Mutating a nanobody against an OmpR/PhoB-type domain

The nanobody covered a mostly helical surface of its target, an OmpR/PhoB-type domain-containing protein from Gammaproteobacteria. Two helical stretches, with nearby loops and a strand, formed a hydrophobic patch bordered by charged side chains. All structures and effects on binding described here were computational predictions, and none was measured.

Target sequence: MASFNVSILFETPPEFQLLTLLMRYQGQLLTQPQLLKELWGPTHQEDTHYLRILVGKLRSKLGDNAIQPRYIATEPGVGLRFLAKQKNH

Starting nanobody: QVQLQESGGGLVQPGGSLRLSCTASESIGALFAMGWYRQISGKERELVARILVIINATDYSDSVKGRFTITRDNTKNTVYLQMNSLKRGDTAVYYCNAKFFTRGGTEQIWGQGTQVTVSS

Structure prediction before any mutation:
């Protein structure tokens, strides 16, 4: 049976991909090029604007704060890290 | 489509306990959060407790911290809300909610709601 072009419809939502990728490497710095390559393949975009938008959407949904992050820390100009310790109350 | 089935609501005296459960009719792909909101009469629906599934974290509103506990079944289709030391102010319709990622953002599903009444 012929498959529909899955890359256009993607089975996996971008925010889910990013979050699961960050959790796979929890505690480790993932550089912007690594993130772009893993999310969108070897012909990734050089513009980090879309990644920044995606991170913002994730932070909002997590109730996170970019300045004093509970979950997603940004290393400016370098990349992202999912912090190792969760803030439970 | 996927439906959320709530149970466990009812009438209870102040200081009493109730356990709410919510079961999804089938597994939810890209599930992000599952938990409980409530609507106190005359107010907007507010978060009570949720599990952030992918990161395995919990959020509680300040008004229920220390009294309510949310847990998730090992089967991953059910969440429970243990409600202890109930107060008259906890009287509300409690709604199960599940949020999941889509290509365009986030979608959510609501249960039909279950009434919790705290009265002597």
């Amino acid at each position: 049976m012929a498959s529909f072009n899955v890359s256009i419809l993607f089975e996996t939502p971008p925010e889910f991909q990013l979050l699961t990728l960050l959790m796979r490497y929890q505690g480790q710095l993932l550089t912007q090029p690594q993130l772009l390559k893993e999310l969108w393949g070897p012909t990734h975009q050089e513009d980090t604007h879309y990644l920044r938008i995606l991170v913002g959407k994730l932070r909002s949904k997590l109730g996170d704060n970019a300045i004093q992050p509970r979950y997603i820390a940004t290393e400016p100009g370098v990349g992202l890290r999912f912090l190792a310790k969760q803030k439970n109350h | 489509q996927v439906q959320l089935q709530e149970s466990g609501g009812g009438l209870v005296q102040p200081g009493g306990s109730l356990r709410l459960s919510c079961t999804a009719s089938e597994s939810i792909g890209a599930l992000f959060a599952m938990g409980w909101y409530r609507q106190i009469s005359g107010k907007e629906r507010e978060l009570v407790a949720r599990i952030l599934v992918i990161i395995n974290a919990t959020d509680y509103s300040d008004s229920v911290k220390g009294r309510f506990t949310i847990t998730r079944d090992n089967t991953k289709n059910t969440v429970y809300l243990q409600m202890n030391s109930l107060k008259r102010g906890d009287t509300a319709v409690y709604y199960c909610n599940a949020k999941f990622f889509t290509r365009g953002g986030t979608e959510q599903i609501w249960g039909q709601g279950t009434q919790v009444t705290v009265s002597s």

Numbering is sequential along each chain and follows no antibody scheme. In the binder's first recognition loop, CDR1, Ala30 lay against target Phe16, and Phe32 against target Lys61 and Leu62. In CDR2, Ile54, Ile55 and Ala57 together covered target Phe16, Leu19, Met23, Tyr71 and Phe82, while binder Arg50 hydrogen-bonded to the backbone of target Lys61 and binder Asp59 paired with target Arg70. In CDR3, Phe101 lay across both helical stretches, Arg103 met target Phe10, and Thr106 hydrogen-bonded to target Lys61.

Each step mutated the baseline, meaning the best nanobody up to that point, and was judged against it.

1. The glycine 105 to aspartate variant was predicted to bind more strongly than the baseline. Glycine at this CDR3 position had only grazed target Glu15, whereas aspartate formed a salt bridge with target Lys61. It also brought a negative charge close to that glutamate, but the attraction apparently outweighed the repulsion. The mutation was carried forward.

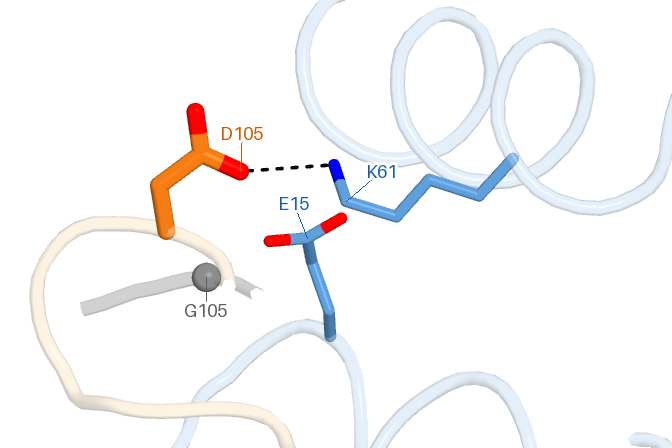
Glycine 105 to aspartate, with the old residue in gray, the new side chain in orange, and target Glu15 and Lys61 in blue. Throughout, dashed lines are the polar contacts of just the one model drawn; the text counts only contacts that most of the models share.

2. Relative to the baseline, arginine 50 to serine was predicted to strongly disfavor complex formation. The CDR2 arginine had hydrogen-bonded to the backbone of target Lys61, and serine was probably too short to do so. The variant could not be placed reliably on the target, so its own contacts were unknown. Arginine stayed.

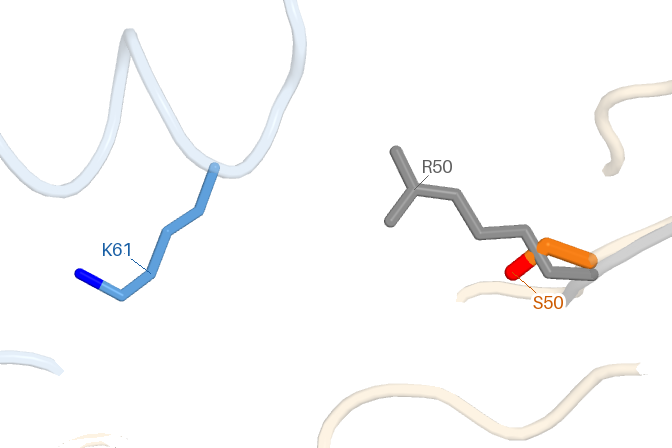
Arginine 50 to serine near target Lys61, with the variant overlaid on the earlier pose.

3. The alanine 30 to tryptophan variant showed better predicted binding. Alanine in CDR1 had reached only target Phe16, while tryptophan kept that contact and extended over target Thr12 and Pro13. Its broad ring system likely buried surface that a methyl group left exposed, and proline is a good packing partner for an aromatic face. Trp30 joined the baseline.

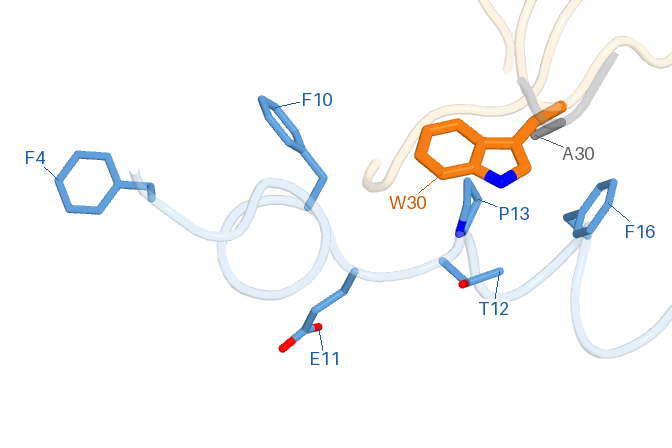
Alanine 30 to tryptophan among target Phe10, Thr12, Pro13 and Phe16.

4. When the binder took on threonine 102 to valine, its modelled engagement with the target was preserved. The CDR3 threonine had brushed target Pro13 and Pro14, and valine brushed only the former. Elsewhere, binder Phe32 gained contact with target Leu19. Trading a hydroxyl for a methyl seemed to matter little at so marginal a position, and the mutation was not kept.

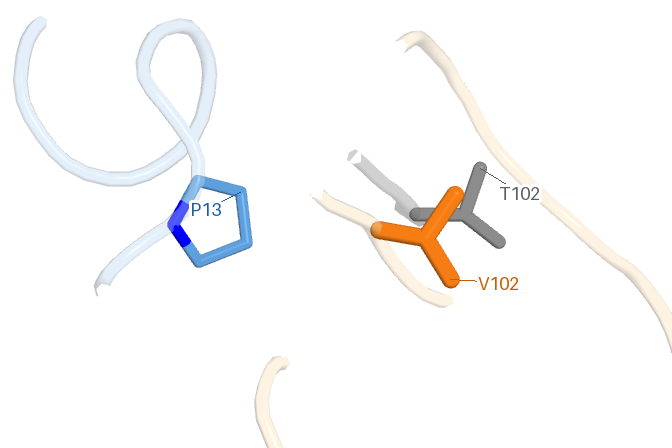
Threonine 102 to valine beside target Pro13.

5. The computed effect of isoleucine 54 to histidine on binding was a reduction. Isoleucine in CDR2 had rested on target Phe16 and Leu19. Histidine held only the leucine, and neighboring binder Ile55 lost its own contact with that residue. A flat, polar ring presumably suited this greasy surface less well than an aliphatic chain. The baseline stood.

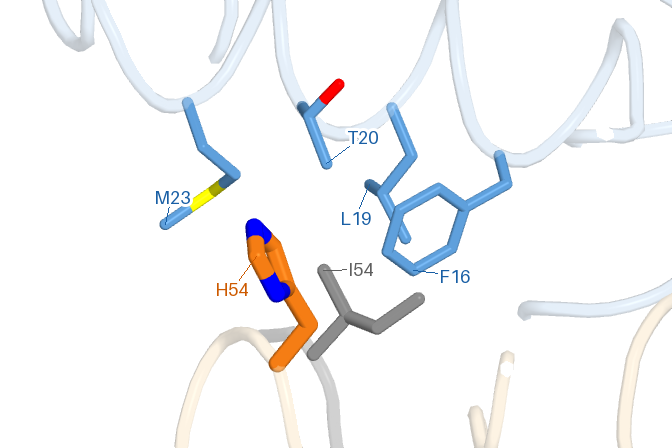
Isoleucine 54 to histidine with target Phe16, Leu19, Thr20 and Met23.

6. The variant combining isoleucine 54 to valine with lysine 99 to glutamate was expected to bind more strongly than the baseline. Valine kept the contacts with target Phe16 and Leu19 and added Thr20. In CDR3, Lys99 had made no consistent contact, while glutamate just reached target Lys61, perhaps offering it a more favorable charge. Binder Phe32 also gained target Leu19, and binder Phe101 lost target Lys61. Neither mutation was tried alone, so the credit could not be divided. Both were carried forward.

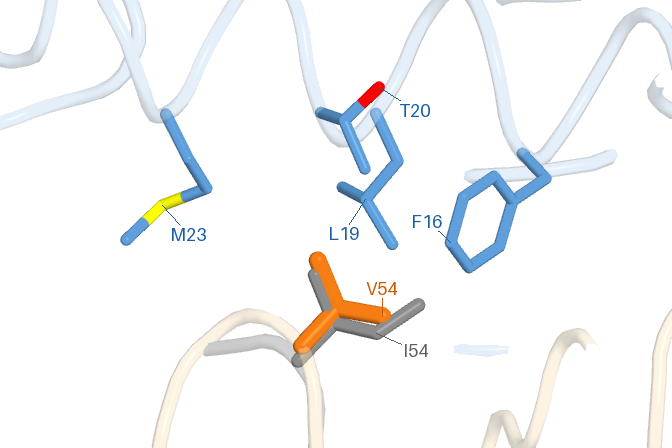
Isoleucine 54 to valine with target Phe16, Leu19, Thr20 and Met23.

7. Relative to the baseline, arginine 103 to lysine seemed to leave modelled complex formation unaffected. By this stage the CDR3 arginine only skimmed target Glu11, Pro13 and Pro14, and lysine skimmed just the prolines. The exchange conserved a flexible, positively charged side chain at the rim, which probably explained the indifference. It was not adopted.

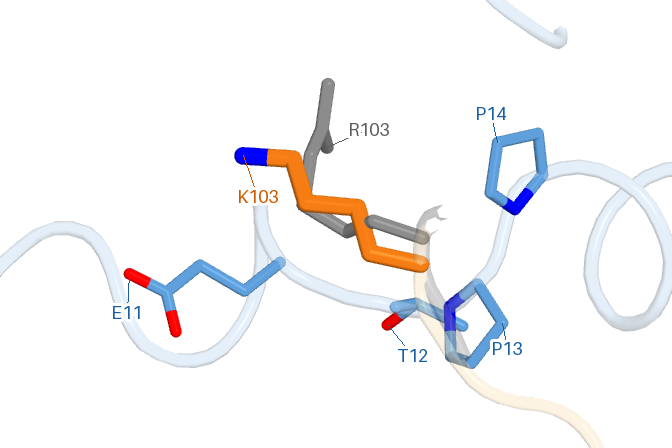
Arginine 103 to lysine near target Glu11, Thr12, Pro13 and Pro14.

8. The variant with isoleucine 55 to valine and glycine 104 to serine showed essentially unchanged predicted binding. In CDR2, the shorter valine retained target Leu19, Tyr71 and Phe82 but gave up Met23. In CDR3, glycine had lightly touched target Glu15 and Lys57, and serine made a backbone hydrogen bond to that lysine. A loss and a gain may have cancelled, or both may have been negligible. Neither mutation was kept.

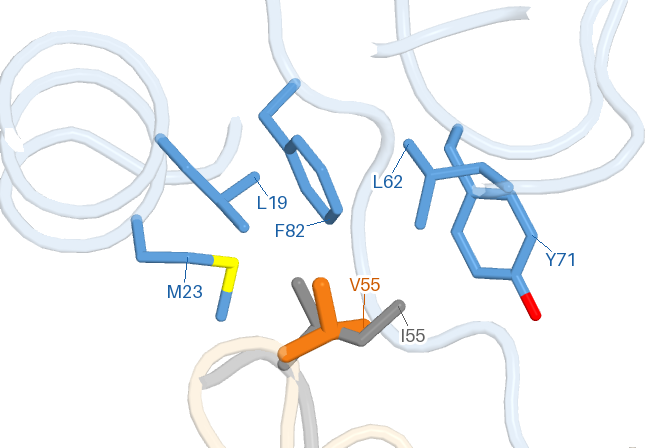
Isoleucine 55 to valine among target Leu19, Met23, Tyr71 and Phe82.

9. When the binder took on leucine 52 to arginine, its predicted engagement was severely impaired. The CDR2 leucine had made only glancing contact with target Leu62 and Tyr71, yet the variant had no dependable binding pose. A long, charged side chain may have been hard to accommodate beside those largely nonpolar residues. Leucine remained.

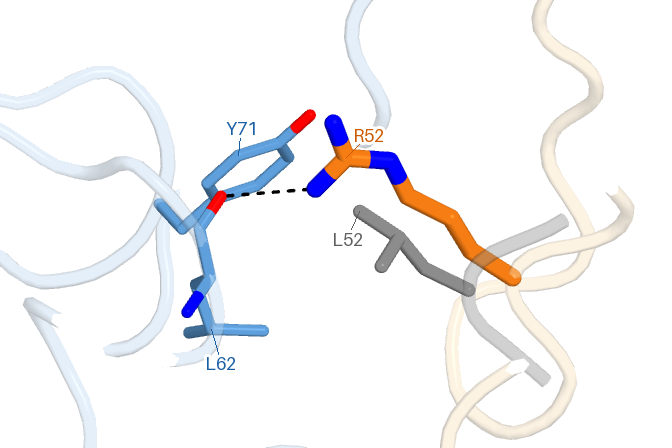
Leucine 52 to arginine beside target Leu62 and Tyr71.

10. The computed effect of tryptophan 30 to leucine together with phenylalanine 101 to methionine was a large reduction in binding. The tryptophan had covered target Phe10, Thr12, Pro13 and Phe16, whereas leucine met only target Phe4. The phenylalanine had spanned target Pro13, Glu15, Phe16, Leu19 and Leu58, of which methionine kept only Phe16. The nanobody shifted, and its Phe32, Val54 and Thr106 lost contacts too. Removing both aromatics probably undermined the packing around target Phe16, though their separate shares were unknown. The pair was discarded.

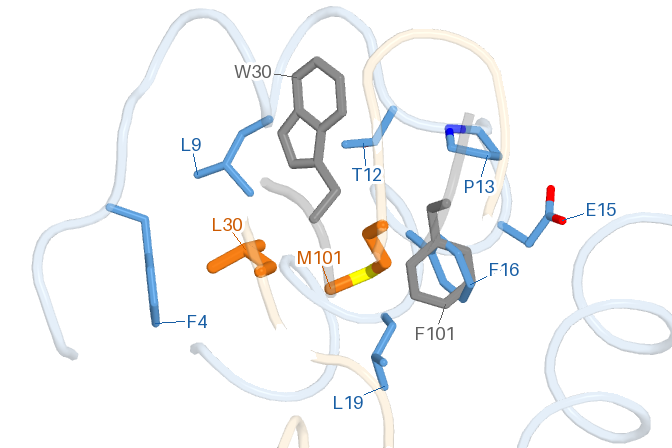
Tryptophan 30 to leucine and phenylalanine 101 to methionine, with target Phe4, Pro13, Phe16 and Leu19.

11. The variant with tryptophan 30 to leucine and isoleucine 55 to leucine was expected to bind more weakly than the baseline. Binder Leu30 held target Pro13 and Phe16 but not Phe10 or Thr12, and binder Leu55 exchanged target Leu19 for Leu62. Binder Phe32 and Phe101 also came off target Leu19, while binder Val54 traded target Thr20 for Met23. Either the smaller CDR1 footprint or the rearranged hydrophobic center could have been responsible. Both mutations were dropped.

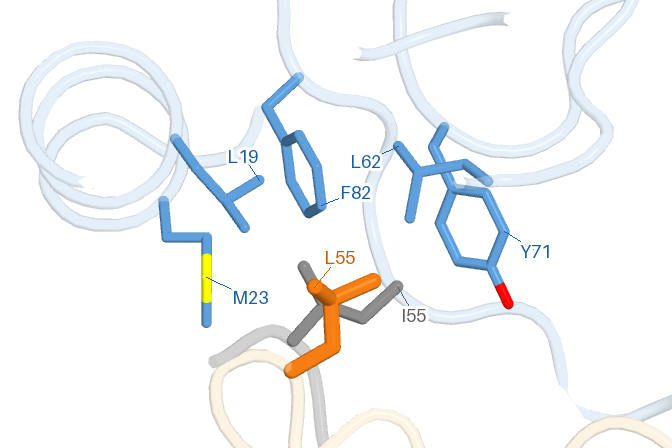
Isoleucine 55 to leucine among target Leu19, Met23, Leu62, Tyr71 and Phe82.

12. Relative to the baseline, leucine 52 to proline was predicted to strongly disfavor complex formation. The light contact with target Leu62 and Tyr71 vanished, and the pose moved. Binder Val54 left target Phe16 and Thr20, and binder Ile55 left target Leu19. New contacts with target Lys61 and Leu62 did not compensate. Proline restricts the backbone and lacks an amide hydrogen, so it may have distorted CDR2. Leucine was again retained.

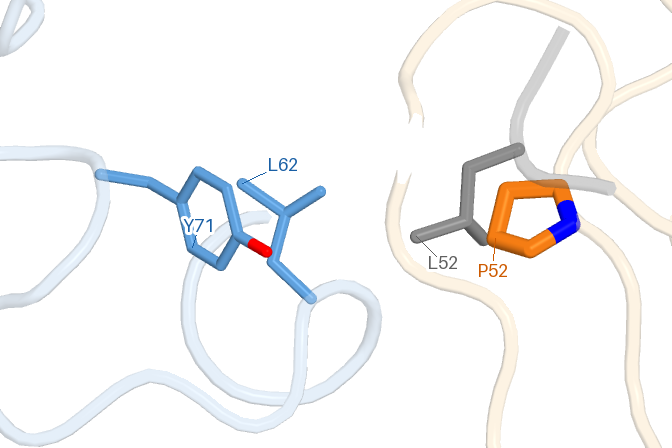
Leucine 52 to proline beside target Leu62 and Tyr71.

13. The glycine 104 to leucine variant showed about the same predicted binding. Faint contacts with target Glu15 and Lys57 gave way to a backbone hydrogen bond to the lysine, as with serine earlier. The added side chain found nothing to pack against, suggesting that this part of CDR3 had room to spare. Glycine stayed.

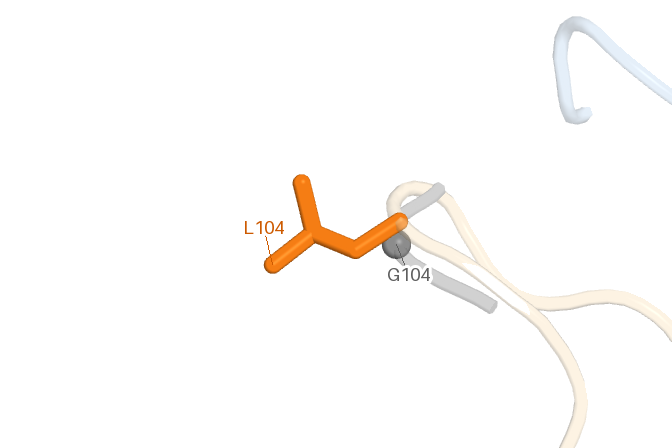
Glycine 104 to leucine, with no target residue near enough to be drawn.

14. When the binder took on phenylalanine 32 to serine, its modelled engagement was greatly impaired. The CDR1 ring had pressed against target Leu19, Lys61 and Leu62, while serine scarcely reached the lysine. Binder Val54 lost target Thr20, binder Phe101 traded target Leu19 for Lys61, and binder Leu52 settled against target Leu62. A small polar group apparently could not replace a ring that bridged the helices. The baseline was unchanged.

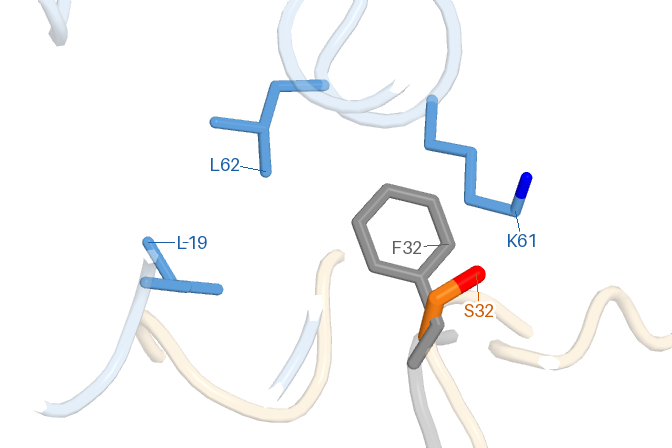
Phenylalanine 32 to serine with target Leu19, Lys61 and Leu62.

15. The computed effect of isoleucine 55 to phenylalanine on binding was a large reduction. The ring kept target Leu19, Met23, Tyr71 and Phe82 and added Leu62, while binder Val54 moved from target Thr20 to Met23. These contacts did not explain the result. One possibility was that the bulky, rigid ring crowded a site better suited to a compact side chain. Isoleucine stayed.

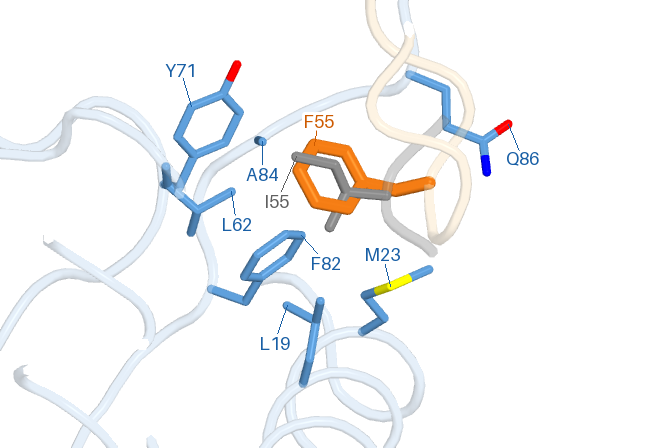
Isoleucine 55 to phenylalanine among target Leu19, Met23, Leu62, Tyr71 and Phe82.

16. The phenylalanine 101 to threonine variant was predicted to bind far more weakly than the baseline. The CDR3 ring had lain among target Pro13, Glu15, Phe16, Leu19 and Leu58, and without it no trustworthy pose emerged. Threonine was probably too small and polar to fill that space. Unlike step 10, this isolated the position, and the phenylalanine was retained.

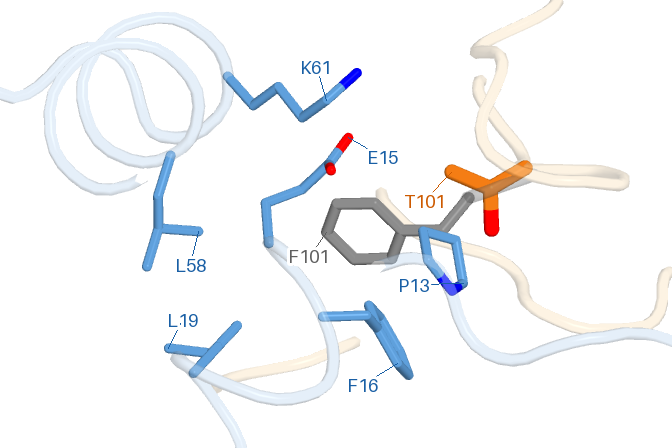
Phenylalanine 101 to threonine with target Pro13, Glu15, Phe16, Leu19 and Leu58.

17. Relative to the baseline, arginine 103 to valine appeared to leave predicted complex formation unaffected. Both side chains merely brushed target Glu11, Pro13 and Pro14, so neither length nor charge seemed necessary here. Binder Gly104 gained the backbone hydrogen bond to target Lys57, which again came with no evident benefit. The mutation was set aside.

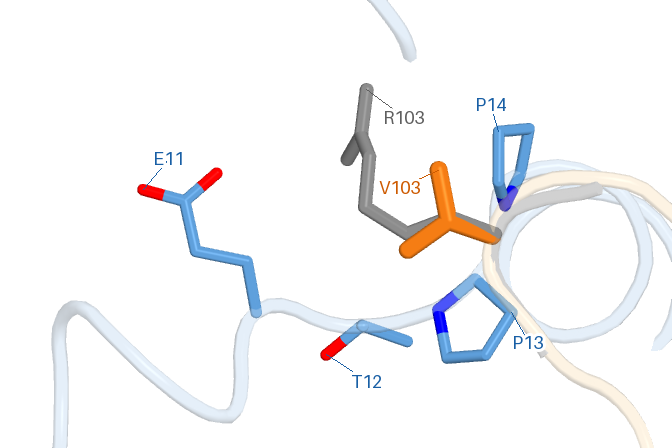
Arginine 103 to valine near target Glu11, Thr12, Pro13 and Pro14.

18. The variant with phenylalanine 32 to leucine and arginine 50 to tyrosine showed much poorer predicted binding. The phenylalanine had covered target Leu19, Lys61 and Leu62, and the arginine had bonded to that lysine's backbone. The variant's placement was too uncertain to assign contacts. Leucine offered less surface and tyrosine a different hydrogen-bonding geometry, so either or both could have been at fault. Neither was kept.

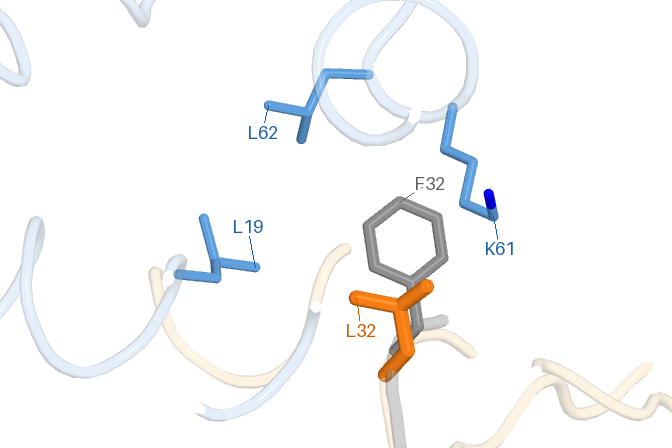
Phenylalanine 32 to leucine near target Leu19, Lys61 and Leu62, with the variant overlaid on the earlier pose.

19. When the binder took on arginine 50 to proline, its expected engagement was sharply impaired. The hydrogen bond to the backbone of target Lys61 disappeared, and proline made no lasting contact. A new backbone hydrogen bond between binder Asn56 and target Lys85 did not offset this. As with serine, the missing arginine interaction was a plausible cause, perhaps compounded by backbone strain. The baseline stood.

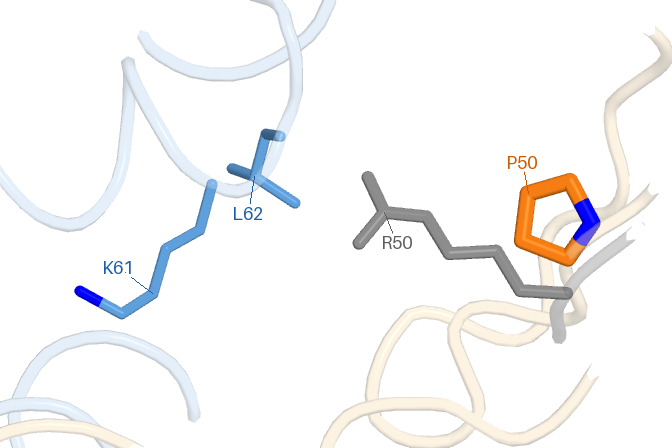
Arginine 50 to proline beside target Lys61 and Leu62.

The best design overall came from step 6 and was predicted to bind far better than the starting nanobody, with a confidently modelled interface. It carried alanine 30 to tryptophan, isoleucine 54 to valine, lysine 99 to glutamate and glycine 105 to aspartate.

Final nanobody: QVQLQESGGGLVQPGGSLRLSCTASESIGWLFAMGWYRQISGKERELVARILVVINATDYSDSVKGRFTITRDNTKNTVYLQMNSLKRGDTAVYYCNAEFFTRGDTEQIWGQGTQVTVSS

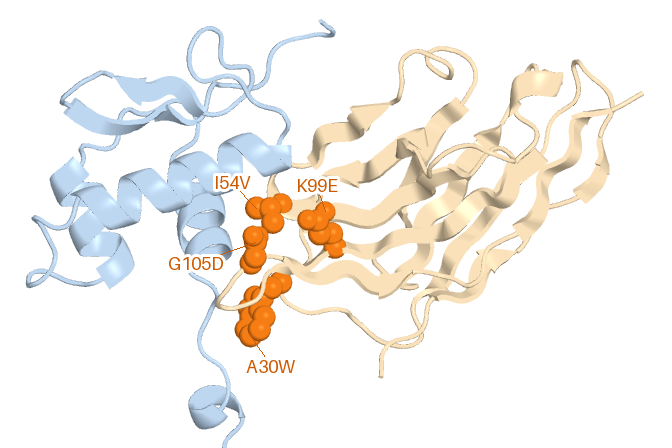
The final complex, with the target in pale blue, the binder in pale orange and the mutated side chains as orange spheres.

The predictions favored a binder that covered this target's hydrophobic patch with aromatic rings: Trp30 over target Phe16 and the preceding loop, and binder Phe32 and Phe101 across the helices. Beside them, compact branched side chains suited binder positions 54 and 55, with valine at 54 against target Phe16, Leu19 and Thr20, and isoleucine at 55 against target Leu19, Met23, Tyr71 and Phe82.

The favored polar contacts centered on target Lys61, with binder Arg50 holding its backbone and binder Asp105 pairing with its charge. Binder Glu99 may have helped, but was only seen together with Val54. Binder positions 102 to 104 accepted the substitutions tried without any gain.

The predictions argued against shrinking the binder's interface aromatics, replacing Arg50, or placing histidine at 54 or phenylalanine at 55. They also favored keeping binder Leu52, which tolerated neither arginine nor proline despite its slight contact with the target.